Antibody Fv variants against a GTP-binding protein from Megamimivirinae

Target, the Megamimivirinae GTP-binding protein: MSHNIASTIRNYYPKLFVKETIQNDFKLPPEKYDGHIEYKRTLINCDNIKIEQYATQMKWRIFQRKKLRATYFIGVDDDGSIYGLDNNELFESFKCFIEIANKINASIIGVNVIQINNKIIIKTGVMKKKMENEYIDFEDNNNY

Starting antibody, with heavy and light chains each numbered sequentially: VH: EVTLKESGPALVKPTQTLTLTCTFSGFSANDEGVGVGWIRQPPGKALEWLANIWWDGKKAYNPSLKNRLTISKDTSKNQVVLTMTNMDPVDTATYYCARLFLLTIEVWGQGTMVTVSS VL: DIQMTQSPSSLSASVGDRVTITCLASEDIKNKLAWYQQKPGKAPKLLIYAASLLQSGVPSRFSGSGSGTDYTLTISSLQPEDFATYYCQQNYSDAYTFGGGTKVEIK

In silico complex, binder last:
Amino acid sequence: MSHNIASTIRNYYPKLFVKETIQNDFKLPPEKYDGHIEYKRTLINCDNIKIEQYATQMKWRIFQRKKLRATYFIGVDDDGSIYGLDNNELFESFKCFIEIANKINASIIGVNVIQINNKIIIKTGVMKKKMENEYIDFEDNNNY
Amino acid sequence: EVTLKESGPALVKPTQTLTLTCTFSGFSANDEGVGVGWIRQPPGKALEWLANIWWDGKKAYNPSLKNRLTISKDTSKNQVVLTMTNMDPVDTATYYCARLFLLTIEVWGQGTMVTVSS
Amino acid sequence: DIQMTQSPSSLSASVGDRVTITCLASEDIKNKLAWYQQKPGKAPKLLIYAASLLQSGVPSRFSGSGSGTDYTLTISSLQPEDFATYYCQQNYSDAYTFGGGTKVEIK
């Protein structure tokens, strides 16, 4: 028994939610050089150890650029091939993604559910929230 | 590890205002997709949802009680506060706070019994 | 308000029995349904979320099924520790509602 992941995501992020449908021939490029884009085939079976490891990776991705954000494609192989997951696997992967973001106090800044032929993937973004007790690099913010 | 604990008066007189505090640890009230909610259970009766406050500050109230309820959070203190006005003996119940994640009530506090009598 | 009608209100079963509890919603809730277990004097514990997904640490003898308005909790082989009251709850609406509960007694 499964449920529509698009409906669930829309409830949480109605102003950020986009649903797209792409017909035949679509491929994503291999991962970009800039280091802020991550492809994940899956994010399932996330125990605490995996969440800590992925949180370190996400933090590294966010802090690679001045924008302080990262983009994730879930259901996509490293070469850009569309793997796609069923609704239960995508829901579990999205749940795990949010847990990873919360571990490093990051905010969700975009959620696109993309149907490519009969496969579904998620494109989503994260940005680090500022916290009172976290170090801030003022060199990146000298434009005042 | 997530924990929540309810605190407040055990005895309240009719017409008085009840103030309950949920003190929690192991998460921030600003974590994405997270909320804190209140649920009550009169002795021997079913669970009744009261109110939620979400990470982005949005609130929701039980429609039959909404004129009596106020929910707020203080993220720096890891606290959420529920205020319920004009208490009546029918409001006698165990009051629970809980951590919500992705709309699901995931982790419950142990509950605090509130008796309303003269 | 979305009404949740839970049945039966109580049941008795033997250790090893398959137990089924049903929950009917007054409108389609799009699988936004959770199941909770509550033992006397204790807070409820989440078992199932999103109608069919098992919460971490919950034994696999518990399962959830259904869609639309009709939902079911199944205990495939009842154990002595499953002696509790079970509640369904919808989170489709901003205003959450619970079922009336099902008390399971082991005899």

Nothing here has been measured: all structures and effects on binding are computed predictions.

1. Problem: What happens on changing heavy valine 34 to glutamate? Solution: The substitution is predicted to be very harmful. Heavy Val34 has no lasting contact with the target, yet the mutant cannot be placed reliably against it. The contacts do not explain this, though a charge here may disturb the first heavy-chain loop. The starting design remains the baseline.

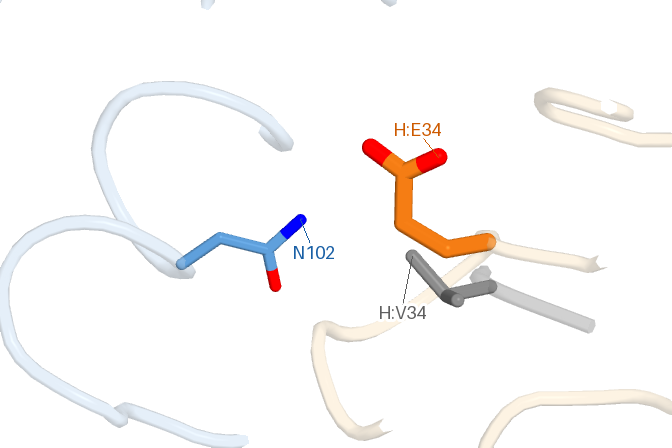
Heavy valine 34 (gray) to glutamate (orange), with target Asn102 in blue. Only one of the repeated predictions is pictured each time, with dashes for its possible hydrogen bonds; the discussion ignores those that don't recur across predictions.

2. Problem: How does light serine 52 to alanine fare? Solution: It is predicted to be harmless, with no clear gain. Neither side chain holds a contact with the target from this spot in the second light-chain loop, so the hydroxyl seems to matter little. The baseline keeps serine.

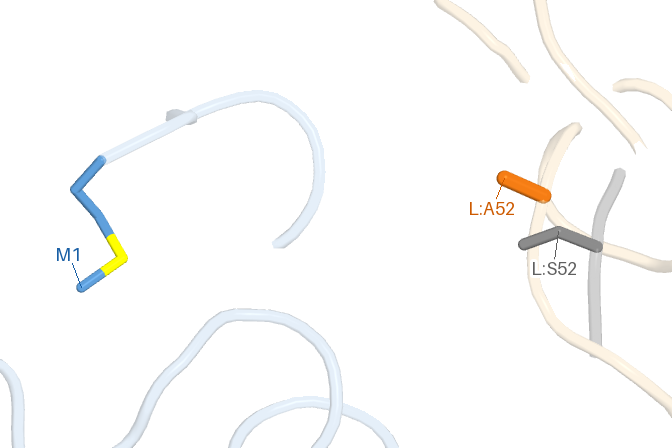
Light serine 52 to alanine, with target Met1.

3. Problem: What does heavy phenylalanine 101 to arginine do? Solution: The calculation strongly disfavors it. From the third heavy-chain loop, the phenylalanine ring lies against Lys95, Ile98 and Glu99 on a target helix. With arginine, no dependable binding arrangement emerges. A flexible, positive side chain is probably a poor match for nonpolar Ile98 and positive Lys95.

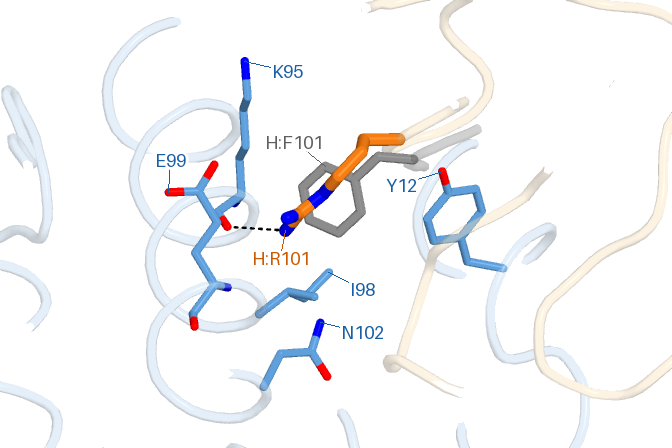
Heavy phenylalanine 101 to arginine, with target Lys95, Ile98 and Glu99.

4. Problem: What follows from heavy aspartate 31 to threonine? Solution: The result is a large predicted loss. Heavy Asp31, in the first loop, rests against target Asn102, whereas the mutant's position on the target is uncertain. Losing the charge or adding a branch near the backbone might alter the loop, but the old contact alone does not explain so large an effect.

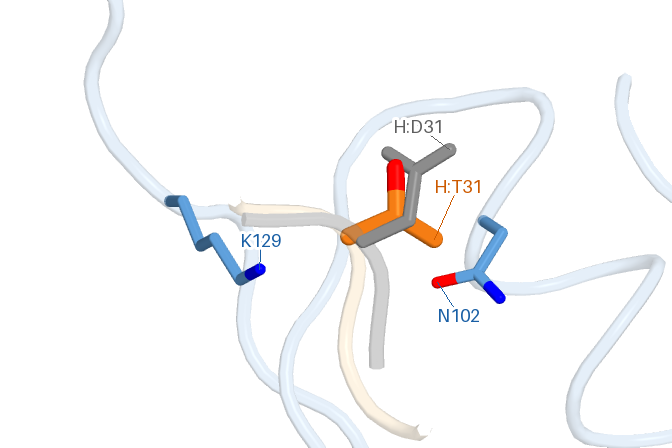
Heavy aspartate 31 to threonine, overlaid on the baseline's pose, with target Asn102 and Lys129.

5. Problem: What is the effect of light lysine 32 to isoleucine? Solution: This mutant is a better predicted binder and becomes the baseline. In the first light-chain loop, the lysine sits against target Thr8, which isoleucine only grazes. Closer contact therefore does not account for the gain. One possibility is that isoleucine avoids the cost of shielding an unpaired charge from water.

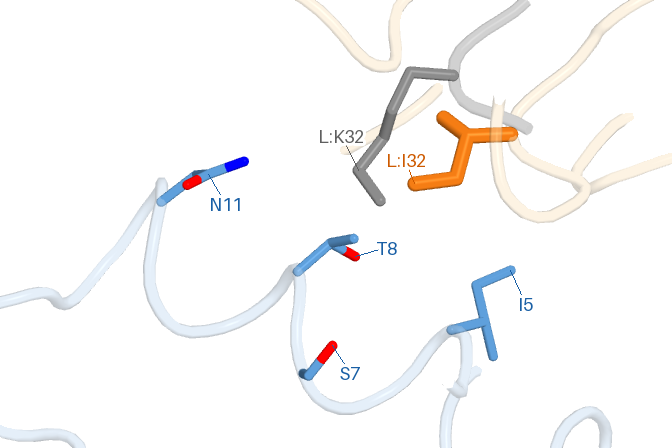
Light lysine 32 to isoleucine, with target Thr8 and Asn11.

6. Problem: How does heavy phenylalanine 101 to valine compare with the baseline? Solution: It is computed to be unfavorable. Where the ring fits against target Lys95, Ile98 and Glu99, valine merely brushes target Tyr12, Lys95 and Glu99. A new hydrogen bond from the heavy Gly33 backbone to target Tyr12 does not compensate. Valine is nonpolar but apparently too short to cover this patch.

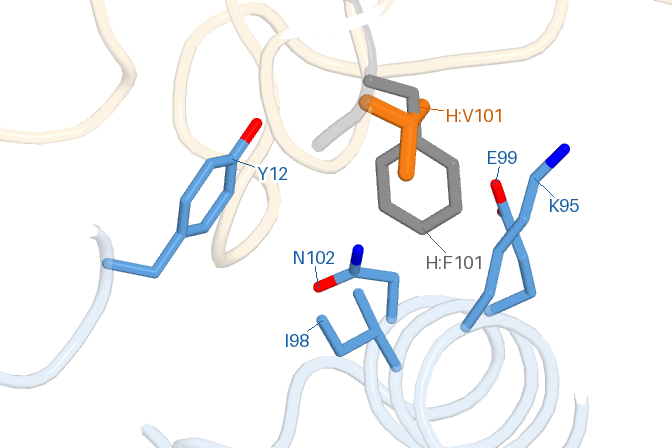
Heavy phenylalanine 101 to valine, with target Tyr12, Lys95, Ile98 and Glu99.

7. Problem: What comes of changing light tyrosine 49 to lysine? Solution: The mutant is a far poorer predicted binder. This framework tyrosine leans on target Phe91 and Lys95, and with lysine the model finds no convincing complex. The substitution removes an aromatic surface and probably brings a positive charge near that of target Lys95.

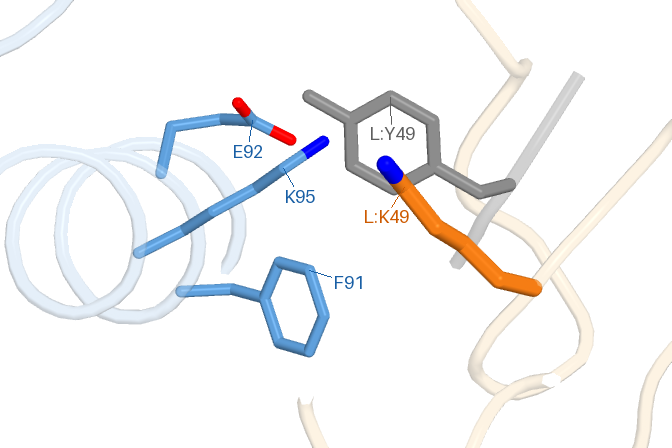
Light tyrosine 49 to lysine, with target Phe91, Glu92 and Lys95.

8. Problem: What about heavy lysine 58 to glutamine? Solution: It is computed to be highly unfavorable. Heavy Lys58, in the second loop, makes no persistent contact with the target, but the mutant has no reliable bound position. The contacts offer no explanation, and lysine stays.

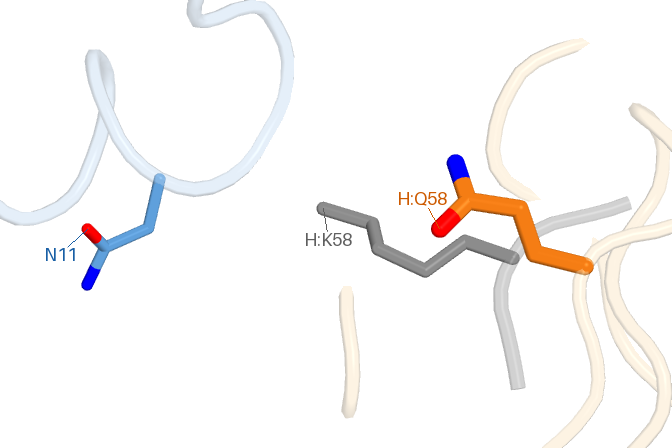
Heavy lysine 58 to glutamine, with target Asn11.

9. Problem: How does heavy phenylalanine 101 to tyrosine turn out? Solution: It is disfavored by the calculation. Tyrosine keeps the ring's contacts with target Lys95, Ile98 and Glu99 and adds a hydrogen bond to the Lys95 backbone. That bond may not repay the cost of taking the hydroxyl out of water. Together with arginine and valine, this suggests that the position needs both bulk and nonpolar character.

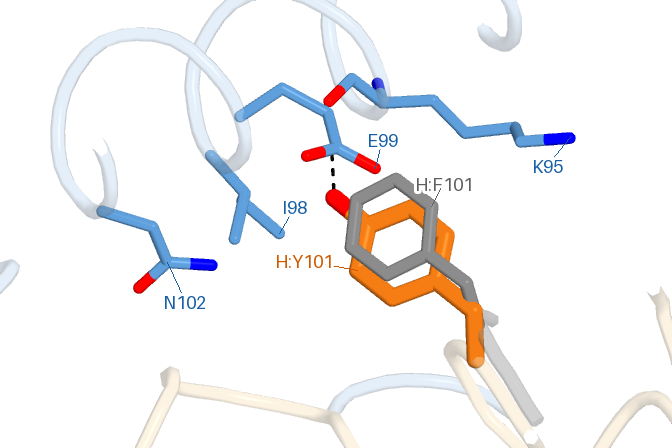
Heavy phenylalanine 101 to tyrosine, with target Lys95, Ile98 and Glu99.

10. Problem: What does heavy glycine 33 to glutamine bring? Solution: It brings a predicted gain and joins light Ile32 in the baseline. Glycine has no regular contact here, while glutamine reaches from the first heavy-chain loop to lie against target Tyr12 and Tyr13 and hydrogen-bond to the Tyr12 backbone. These additions plausibly outweigh the contact lost between light Tyr49 and target Lys95.

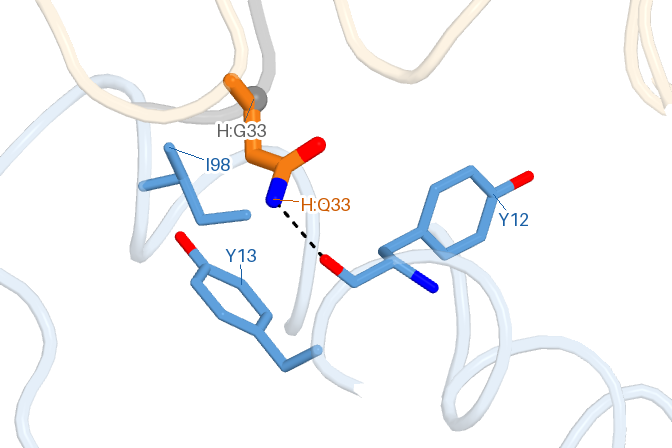
Heavy glycine 33 to glutamine, with target Tyr12, Tyr13 and Ile98.

11. Problem: What results from heavy glutamate 32 to phenylalanine? Solution: The substitution is predicted to be harmful. This first-loop residue keeps its backbone hydrogen bond to target Asn102 and its contact with Ile108, but loses the hydrogen bond to target Tyr13 and the contact with Ser107. The antibody also shifts. Heavy Asn30 and Gln33 lose hydrogen bonds, and heavy Lys58 approaches the like charge of target Lys15. New contacts, including a salt bridge from heavy Arg99 to target Glu99, fall short of compensating. Glutamate's polar end probably helps to position the loop.

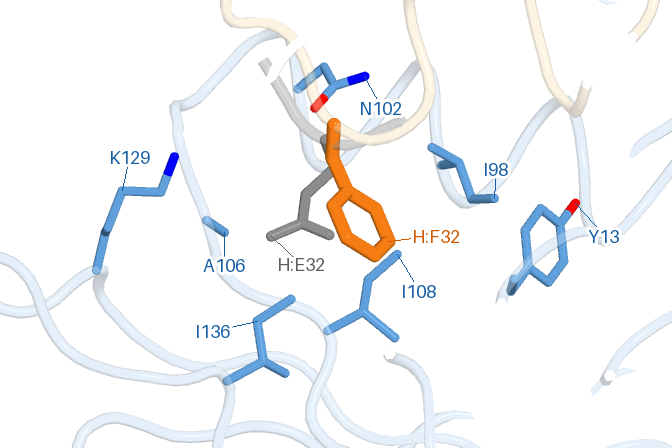
Heavy glutamate 32 to phenylalanine, with target Tyr13, Asn102, Ile108 and Lys129.

12. Problem: How does heavy leucine 103 to lysine fare? Solution: It is strongly favored by the calculation and enters the baseline. Both side chains rest on target Tyr12 from the third heavy-chain loop, so the contact changes lie elsewhere. Salt bridges form from heavy Glu32 to target Lys129 and from heavy Arg99 to target Glu99, while heavy Leu102 trades target Tyr12 for Tyr13. Heavy Asn30 and Gln33 give up their hydrogen bonds to target Lys129 and Tyr12, respectively. Lysine's long chain and positive tip can suit an aromatic ring, and may let the interface settle with better charge pairing.

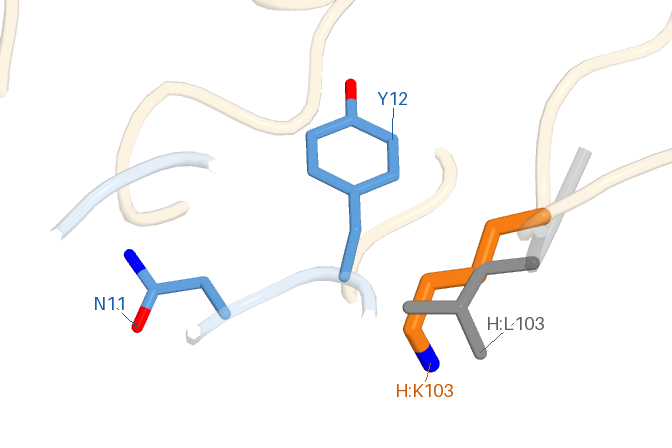
Heavy leucine 103 to lysine, with target Asn11 and Tyr12.

13. Problem: What is the effect of light tyrosine 49 to phenylalanine? Solution: This mutant is a poorer predicted binder. In the current baseline the tyrosine meets both target Phe91 and Lys95, but phenylalanine meets only Phe91. The salt bridges of heavy Glu32 and Arg99 disappear, although hydrogen bonds to target Tyr12 and Tyr13 return. The hydroxyl may help to maintain the orientation that allows those bridges.

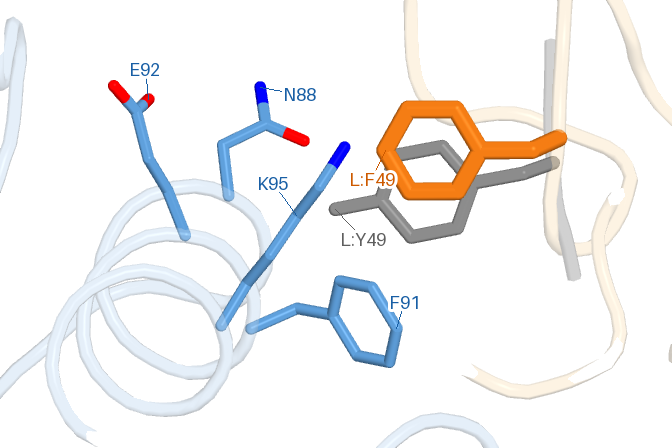
Light tyrosine 49 to phenylalanine, with target Phe91, Glu92 and Lys95.

14. Problem: What does light tyrosine 49 to lysine do on the present baseline? Solution: It again gives a large predicted loss. Lysine still touches target Phe91 and forms a salt bridge with Glu92, but a close positive charge replaces the ring's contact with target Lys95. Heavy Glu32 and Arg99 lose their salt bridges, and light Lys30 loses its backbone hydrogen bond to target Asn11. Repulsion and lost contacts seem to outweigh the new pairing, and tyrosine stays.

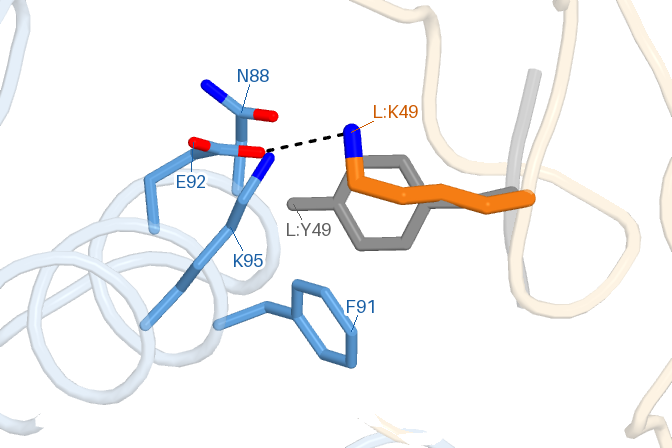
Light tyrosine 49 to lysine, with target Asn88, Phe91, Glu92 and Lys95.

The best design combines light lysine 32 to isoleucine, heavy glycine 33 to glutamine and heavy leucine 103 to lysine. It is a far better predicted binder than the start, and its interface is modelled with confidence.

Final sequence: VH: EVTLKESGPALVKPTQTLTLTCTFSGFSANDEQVGVGWIRQPPGKALEWLANIWWDGKKAYNPSLKNRLTISKDTSKNQVVLTMTNMDPVDTATYYCARLFLKTIEVWGQGTMVTVSS VL: DIQMTQSPSSLSASVGDRVTITCLASEDIKNILAWYQQKPGKAPKLLIYAASLLQSGVPSRFSGSGSGTDYTLTISSLQPEDFATYYCQQNYSDAYTFGGGTKVEIK

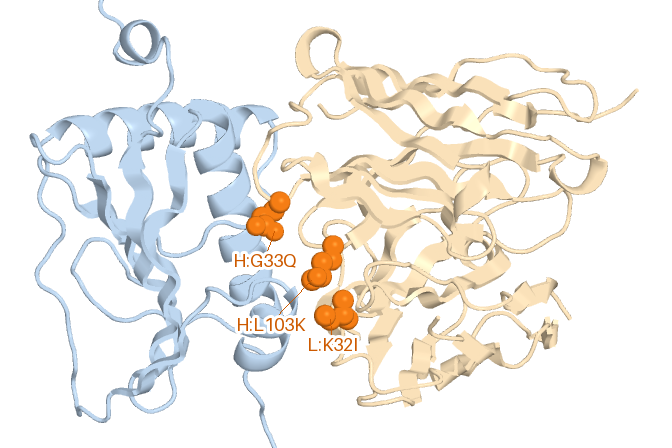
The final complex, with the target pale blue, the antibody pale orange and the substituted side chains as orange spheres.

The predictions favor a binder that covers the target's helical face with large, mostly nonpolar side chains. Heavy Phe101 lies on target Lys95, Ile98 and Glu99, heavy Leu102 on target Phe94 and Ile98, and light Tyr49 and Leu53 on target Phe91. Around target Tyr12 and Tyr13, they favor nonpolar isoleucine at light 32, polar glutamine at heavy 33 and positive lysine at heavy 103. Complementary charges complete the site, with heavy Glu32, Arg99 and Glu106 pairing with target Lys129, Glu99 and Lys95, respectively.

The calculations argue against a smaller or more polar residue at heavy 101, an aromatic ring at heavy 32, and a positive charge or missing hydroxyl at light 49. They also favor keeping heavy Asp31, Val34 and Lys58, although only one replacement is tried for each and the contacts leave the reasons unclear.